Side-chain changes in a nanobody designed against a gamma-butyrobetaine hydroxylase-like N-terminal domain-containing protein

The starting design is a nanobody (VHH) directed at a gamma-butyrobetaine hydroxylase-like N-terminal domain-containing protein from Pentapetalae. All structures and binding effects described here are computed, and none has been tested by experiment. Residues are numbered sequentially along each chain.

Target sequence: MSEFLRIHSPAVDAKVRSIAGEKVISGRRHVGIMSAEPVGNYGVRIVFDDLHNTGIYSWDYLYHLGSNKFSLMRNYIKTLNKYGLKRDPPRRK

Starting design: QVQLQESGGGLVQAGGSLRLSCAASGRTDGIATEGWFRQAPGKEREFVAAVSLFTDNTYYADSVKGRFTISRDNAKNTVFLQMNSLKPEDTAVYYCAGRILMRISTDEYYYDYWGKGTQVTVSS

The two are predicted to dock like this:
């Protein structure tokens, strides 16, 4: 669940690698949620443990994500495979 | 299954205006971005404008910026392209396109759903 929300964050940040003009988020399989805070009646702000990568998820957007979870995840895996990227973070030495 | 249908195309004099509509039907909750592309005779299809349906962020090609406005009617699952100050160079078949992702892309490759197109002809 955390990865799914992270890769579909409505906030675009400068750290996301752009491939052929498309921003693709990878290496987030084990990301966690640090907090979820209401933003009025609009939605929630979600803070992830990969630092500085937060977005405001409207209730309508959360519904879209939930209703299309299979298709969105399938699209994501297909895109990763196309560009040789992985869900698992790279090992740092 | 998502179906997109364009309407509002036609013939107009240079300097005039047209409003294109893109009506979505079927499983419309599978669309998070809607955009417009166009293809003039003998040219490649090119990006015109798009809107993110959950953030209302918009993006326009430089060639139409300031003249075209994309908007939506959430109640009717309809996206509009208001085209003002039309030029003969705007003559093309205009396609509505939809994307399951909310991030706008200018590359037609990343759009998942397509309408059949509507002809816009701008005379001198």
């Amino acid at each position: 669940m955390s990865e799914f929300l992270r890769i579909h964050s409505p906030a675009v940040d400068a750290k996301v690698r752009s491939i052929a003009g498309e921003k693709v988020i990878s290496g987030r399989r084990h990301v966690g949620i640090m907090s979820a805070e209401p933003v009025g009646n609009y939605g929630v702000r979600i803070v992830f443990d990969d630092l500085h990568n937060t977005g405001i998820y409207s209730w309508d957007y959360l519904y879209h994500l939930g209703s299309n979870k299979f298709s969105l995840m399938r699209n994501y895996i297909k895109t990763l495979n196309k560009y040789g990227l992985k869900r698992d973070p790279p090992r740092r030495k | 299954q998502v179906q997109l249908q364009e309407s509002g195309g036609g013939l107009v004099q240079a300097g005039g205006s047209l409003r294109l509509s893109c009506a979505a039907s079927g499983r419309t909750d599978g669309i998070a971005t809607e955009g417009w592309f166009r293809q003039a005779p003998g040219k490649e299809r090119e990006f015109v404008a798009a809107v993110s349906l959950f953030t209302d962020n918009t993006y326009y090609a430089d060639s139409v910026k300031g003249r075209f406005t994309i908007s939506r009617d959430n109640a009717k699952n309809t996206v509009f392209l208001q085209m003002n100050s039309l030029k003969p160079e705007d003559t093309a078949v205009y396609y509505c396109a939809g994307r399951i992702l909310m991030r706008i892309s200018t590359d037609e490759y990343y759009y998942d759903y397509w309408g059949k197109g509507t002809q816009v002809t701008v005379s001198s």

The nanobody sits against a surface of helices and loops. In CDR1, Arg27 hydrogen-bonds to the backbone of target Ser67, the Asp29 backbone bonds to target His64 and Asn68, and Ala32 touches His64. Phe54 of CDR2 rests against target Asp60, Tyr61 and His64. CDR3 reaches from the target's Pro10 and Glu22 loops to helical Leu72, Lys82 and Tyr83. Each step alters the working design, the best found up to that point.

Step 1. The sequence containing R27D and R99S is predicted to bind the target more loosely. Binder Arg27 bonded to the backbone of target Ser67, and binder Arg99 formed a salt bridge with target Glu22. The variant has no reliable placement. Losing either arginine could be responsible.

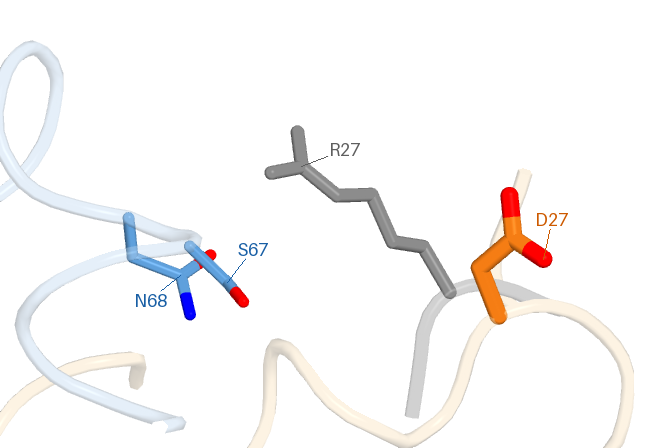
R27D beside target Ser67 and Asn68, with the old side chain in gray, the new one in orange and target residues in blue. The close-ups each come from a single predicted structure, whose polar contacts are dashed; some don't hold up in repeat predictions, and the text doesn't count them.

Step 2. Against the target, I100K with Y110Q makes for a worse predicted binder. Binder Ile100 lay against target Asn68 and Leu72, its backbone bonded to His64, while binder Tyr110 touched target Glu22 and bonded to Tyr83. No dependable complex emerges. A charge beside Leu72 may be unfavorable, but the changes cannot be separated.

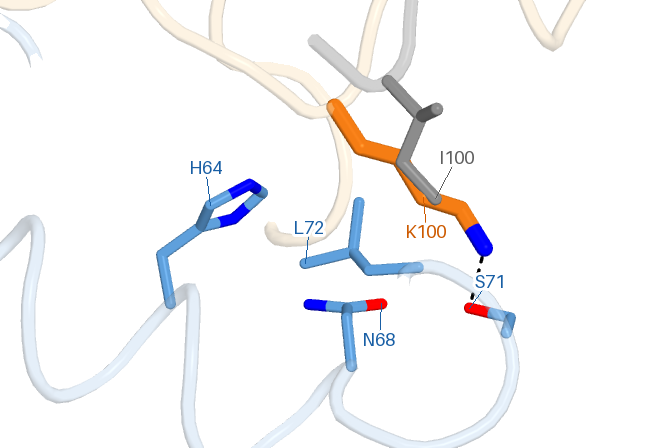
I100K among target His64, Asn68, Ser71 and Leu72.

Step 3. Following D29F and I100N, the target is expected to be bound worse than by the working design. The variant's position is uncertain. Binder Asp29 bonded through its backbone, which phenylalanine could also do, so added bulk there or a polar amide facing target Leu72 are the more plausible causes.

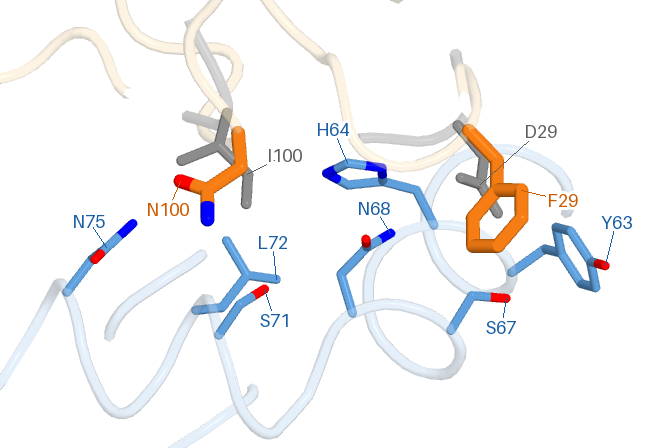
D29F and I100N near target His64, Asn68 and Leu72.

Step 4. Modeled binding under F54H is impaired. Binder Phe54 covered target Asp60, Tyr61 and His64, and with histidine the nanobody finds no convincing fit. This helical patch seems to prefer the larger, nonpolar ring.

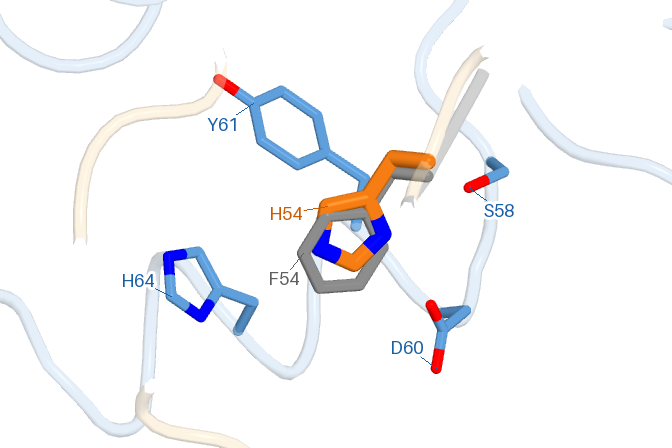
F54H with target Asp60, Tyr61 and His64.

Step 5. The binder is altered by G30L, and its predicted grip loosens. Binder Gly30 only grazed target His64 and Asn68, and the variant cannot be placed with confidence. Leucine may lack room, or CDR1 may need glycine's backbone freedom.

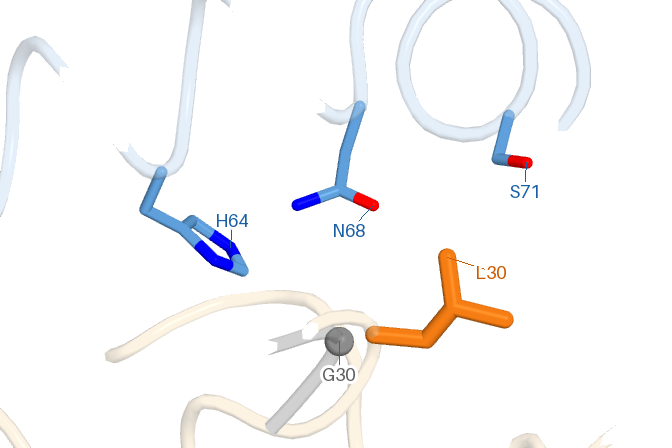
G30L beside target His64, Asn68 and Ser71.

Step 6. The predicted effect of R99Y is weaker binding. Tyrosine cannot reproduce the salt bridge from binder Arg99 to target Glu22, and no trustworthy arrangement results. Together with the serine of step 1, this suggests that the positive charge matters.

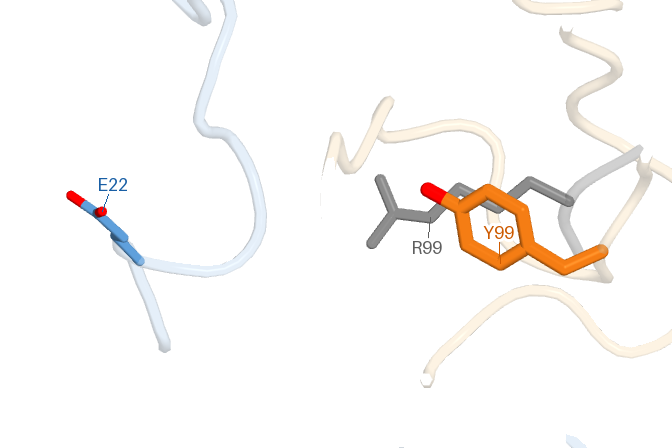
R99Y opposite target Glu22.

Step 7. The sequence containing F54N and Y109E is computed to bind more loosely. It gives up the ring of binder Phe54 and that of Tyr109, which touched and bonded to target Lys82. Glutamate could in principle pair with that lysine, but the placement is unresolved. As in step 4, added polarity at position 54 may be costly.

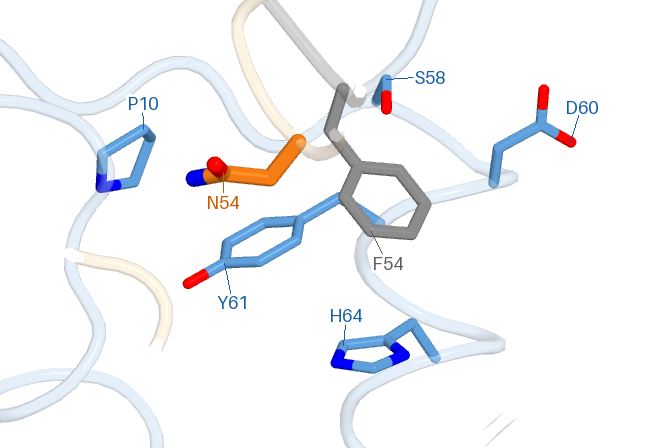
F54N near target Asp60, Tyr61 and His64.

Step 8. A32N with I100T makes for a worse binder in the prediction. Binder Ala32 fitted against target His64, and binder Ile100 against target Leu72. With no secure model of the variant, crowding by asparagine and reduced nonpolar contact from threonine both remain possible.

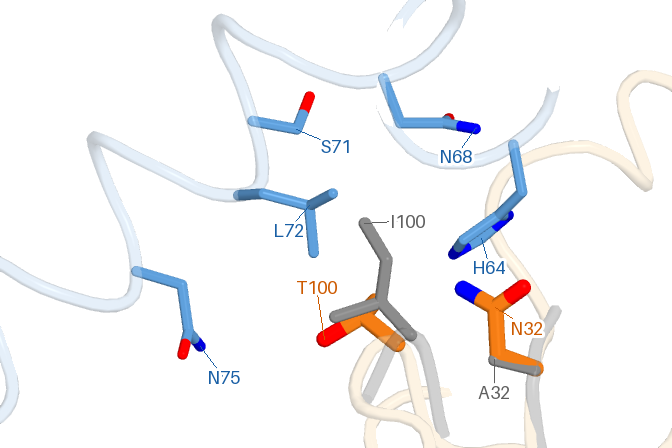
A32N and I100T laid onto the earlier design's pose, near target His64, Asn68 and Leu72.

Step 9. Following I100R and Y110S, the target should, by calculation, be bound worse than by the working design. A charge again replaces binder Ile100, serine removes the ring that spanned target Glu22 and Tyr83, and the complex is poorly defined. Polar residues at position 100 have consistently fared badly, though always alongside another change.

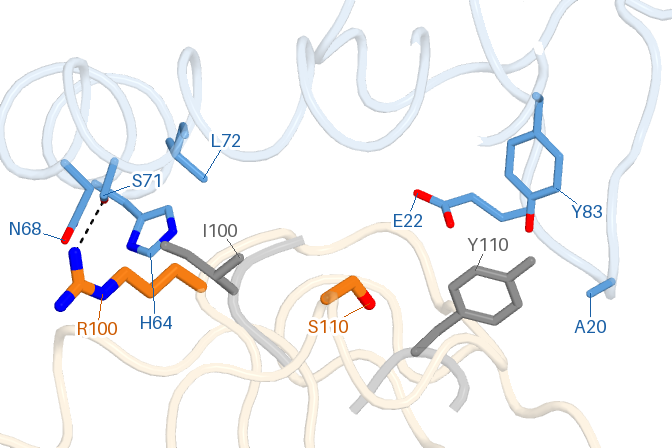
I100R and Y110S with target Glu22, Asn68, Leu72 and Tyr83.

Step 10. Predicted binding under I100L and R103Q is roughly preserved. Binder Leu100 keeps isoleucine's contacts and adds target Ser71, suggesting that either aliphatic side chain suits this helix. Binder residue 103 moves from target Lys23 to Asp13, and binder Asp112 gains a hydrogen bond to target Asn75. The starting sequence remains the working design.

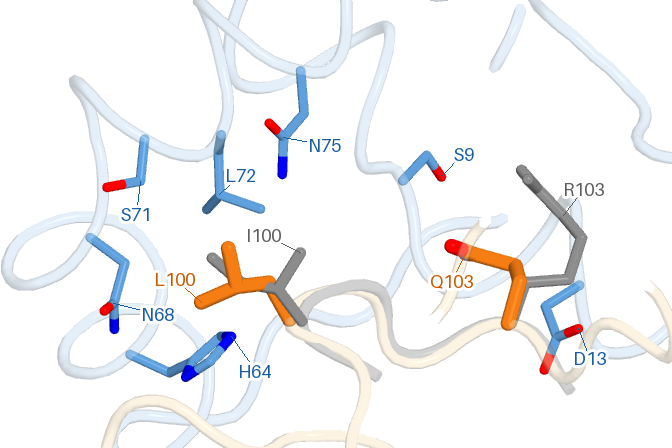
I100L and R103Q with target Asp13, Asn68, Ser71 and Leu72.

Step 11. The binder is altered by L101F, and its modeled grip tightens greatly. Binder Leu101 only brushed target His8, Glu22, Leu72 and Asn75, whereas phenylalanine settles against His8 and Leu72. The broad ring probably fills space that leucine left open. Binder Arg103 also leaves target Lys23 to bond with the Ser9 backbone, and binder Asp112 bonds to target Asn75. L101F enters the working design.

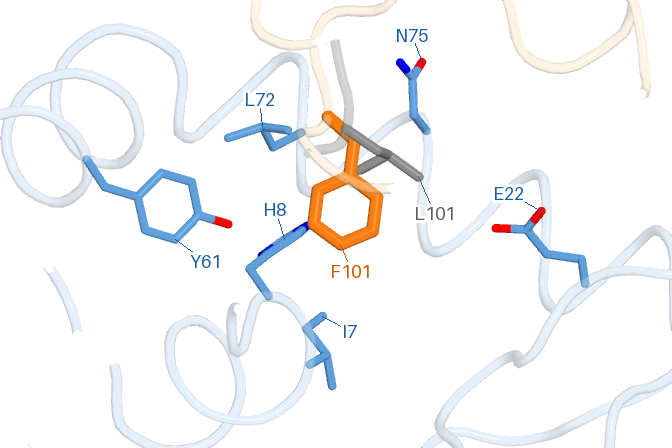
L101F among target His8, Glu22, Leu72 and Asn75.

Step 12. The expected effect of M102F with Y110F is that binding weakens. Binder Phe102 retains methionine's contacts with target Pro10 and Tyr61 and adds Ser9. Binder Phe110 touches target Glu22, Thr79 and Tyr83 but lacks the hydroxyl that bonded to Tyr83. The added contact may not repay the lost bond, or the rigid ring at 102 may fit less well.

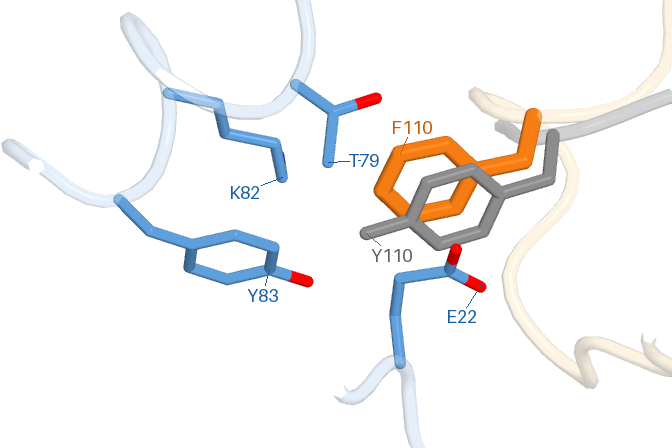
Y110F with target Glu22, Thr79 and Tyr83.

Step 13. The sequence containing M102F and D112Q is predicted to bind more loosely. Binder Phe102 again reaches target Ser9, and binder Ile100 adds target Ser71, but binder Gln112 merely touches target Asn75 where aspartate hydrogen-bonded. Both this step and the previous one combine M102F with a lost bond, so blame remains unassigned.

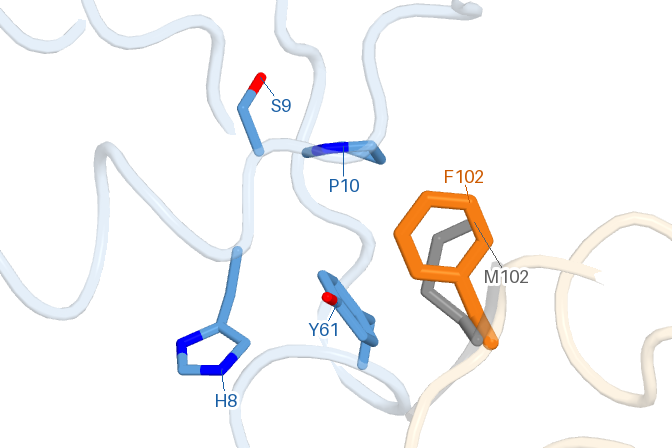
M102F with target Ser9, Pro10 and Tyr61.

Step 14. I100L with Y110Q makes for a better predicted binder. Binder Leu100 keeps target His64 and Asn68 but loses Leu72. Binder Gln110 leaves target Glu22 and Tyr83 to hydrogen-bond with Thr79. Elsewhere, binder Arg103 meets target Glu22, binder Thr106 bonds to the backbone of target Ala20, and binder Tyr109 eases away from target Lys82. Removing the ring may let CDR3 settle against the Ala20 loop. Both changes are kept, and Y110Q's presence here casts suspicion on the lysine in step 2.

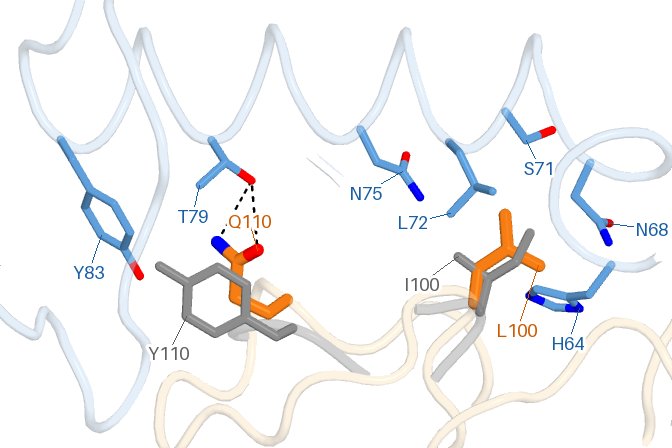
I100L and Y110Q with target His64, Asn68, Thr79 and Tyr83.

Step 15. Following F101P, the target is expected to be bound far worse than by the working design. The ring of binder Phe101 lay against target His8, and without it no credible complex forms. Proline also constrains the backbone, so it may additionally disturb neighboring Leu100 and its bond to target His64.

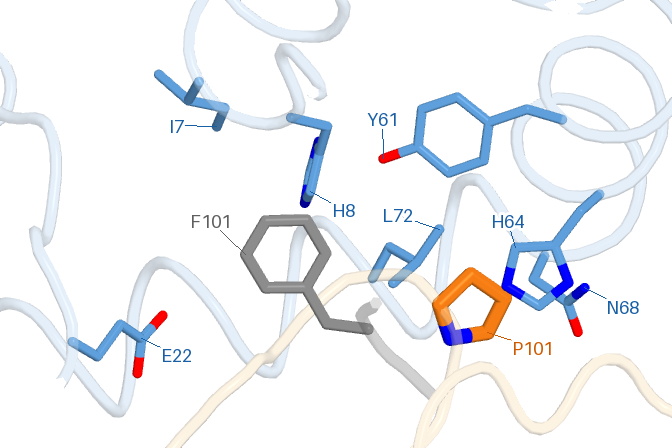
F101P laid onto the earlier design's pose, near target His8, Tyr61 and Leu72.

Step 16. Computed binding under T106L and Y109S is improved. Binder Leu106 gives up threonine's side-chain bond to target Ala20, keeps the backbone-to-backbone bond, and extends its contact to Gly21. Binder Ser109 touches and hydrogen-bonds to target Lys82, which tyrosine by now scarcely reached. Either the wider nonpolar contact or the restored bond could account for the gain, and both changes are carried forward.

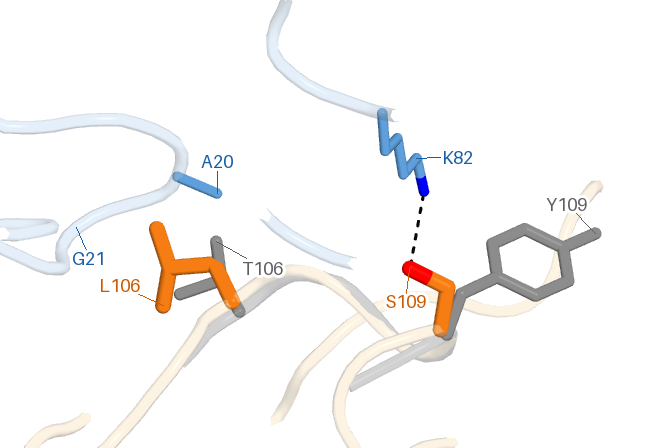
T106L and Y109S with target Ala20, Gly21 and Lys82.

Step 17. The binder is altered by L106T and Q110W, and its predicted grip loosens greatly. Binder Trp110 bonds to the backbone of target Ala20 and spreads over Glu22, Val24, Thr79 and Tyr83, but the Thr79 hydrogen bond is gone. Binder Thr106 makes no lasting contact, Arg103 leaves target Glu22, and binder Asp107 loses its salt bridge to target Lys82 and its bond to Tyr83. Binder Asp29 gains a backbone bond to target Asn68. Since threonine engaged Ala20 well in step 14, the bulky tryptophan probably displaces the loop.

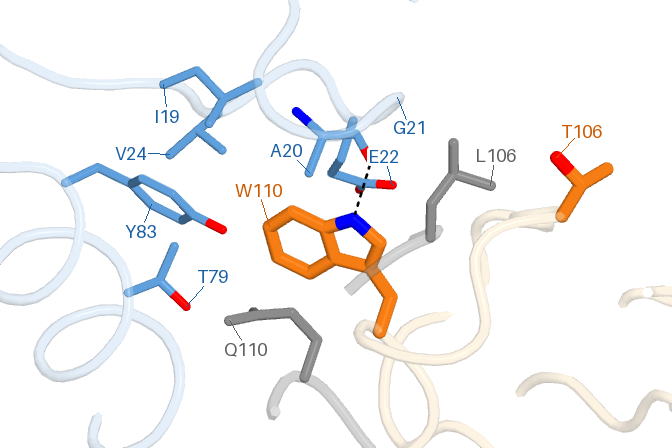
L106T and Q110W with target Ala20, Glu22, Thr79 and Tyr83.

The best design overall comes from step 16 and carries I100L, L101F, T106L, Y109S and Y110Q. It is predicted to bind far better than the start, with a confidently modeled interface.

Final design: QVQLQESGGGLVQAGGSLRLSCAASGRTDGIATEGWFRQAPGKEREFVAAVSLFTDNTYYADSVKGRFTISRDNAKNTVFLQMNSLKPEDTAVYYCAGRLFMRISLDESQYDYWGKGTQVTVSS

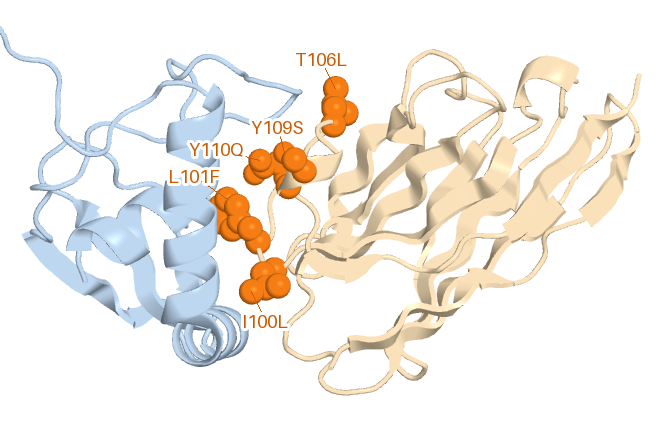
The whole final complex, with the target in pale blue, the binder in pale orange and side chains that differ from the start as orange spheres.

The predictions favor a nonpolar core against the target's helices. On the binder, this means phenylalanine at 101 against target His8, phenylalanine at 54 over target Tyr61 and His64, and leucine or isoleucine at 100 beside target Asn68 and Leu72. Methionine at 102 covers target Pro10, and CDR1 appears best left with small residues at 30 and 32.

Around that core, the models favor matched polar partners: binder Arg99 with target Glu22, Arg103 with the Ser9 and Ala11 backbone, Asp107 with Lys82 and Tyr83, Ser109 with Lys82, Gln110 with Thr79, and Asp112 with Asn75. Binder Leu106 lies along target Ala20 and Gly21. Single changes argue against proline at 101, histidine at 54, leucine at 30 and removing the charge at 99. Paired changes argue, less firmly, against polar residues at 100, phenylalanine at 102 and tryptophan at 110, where extra contacts appear to come at the expense of neighboring ones.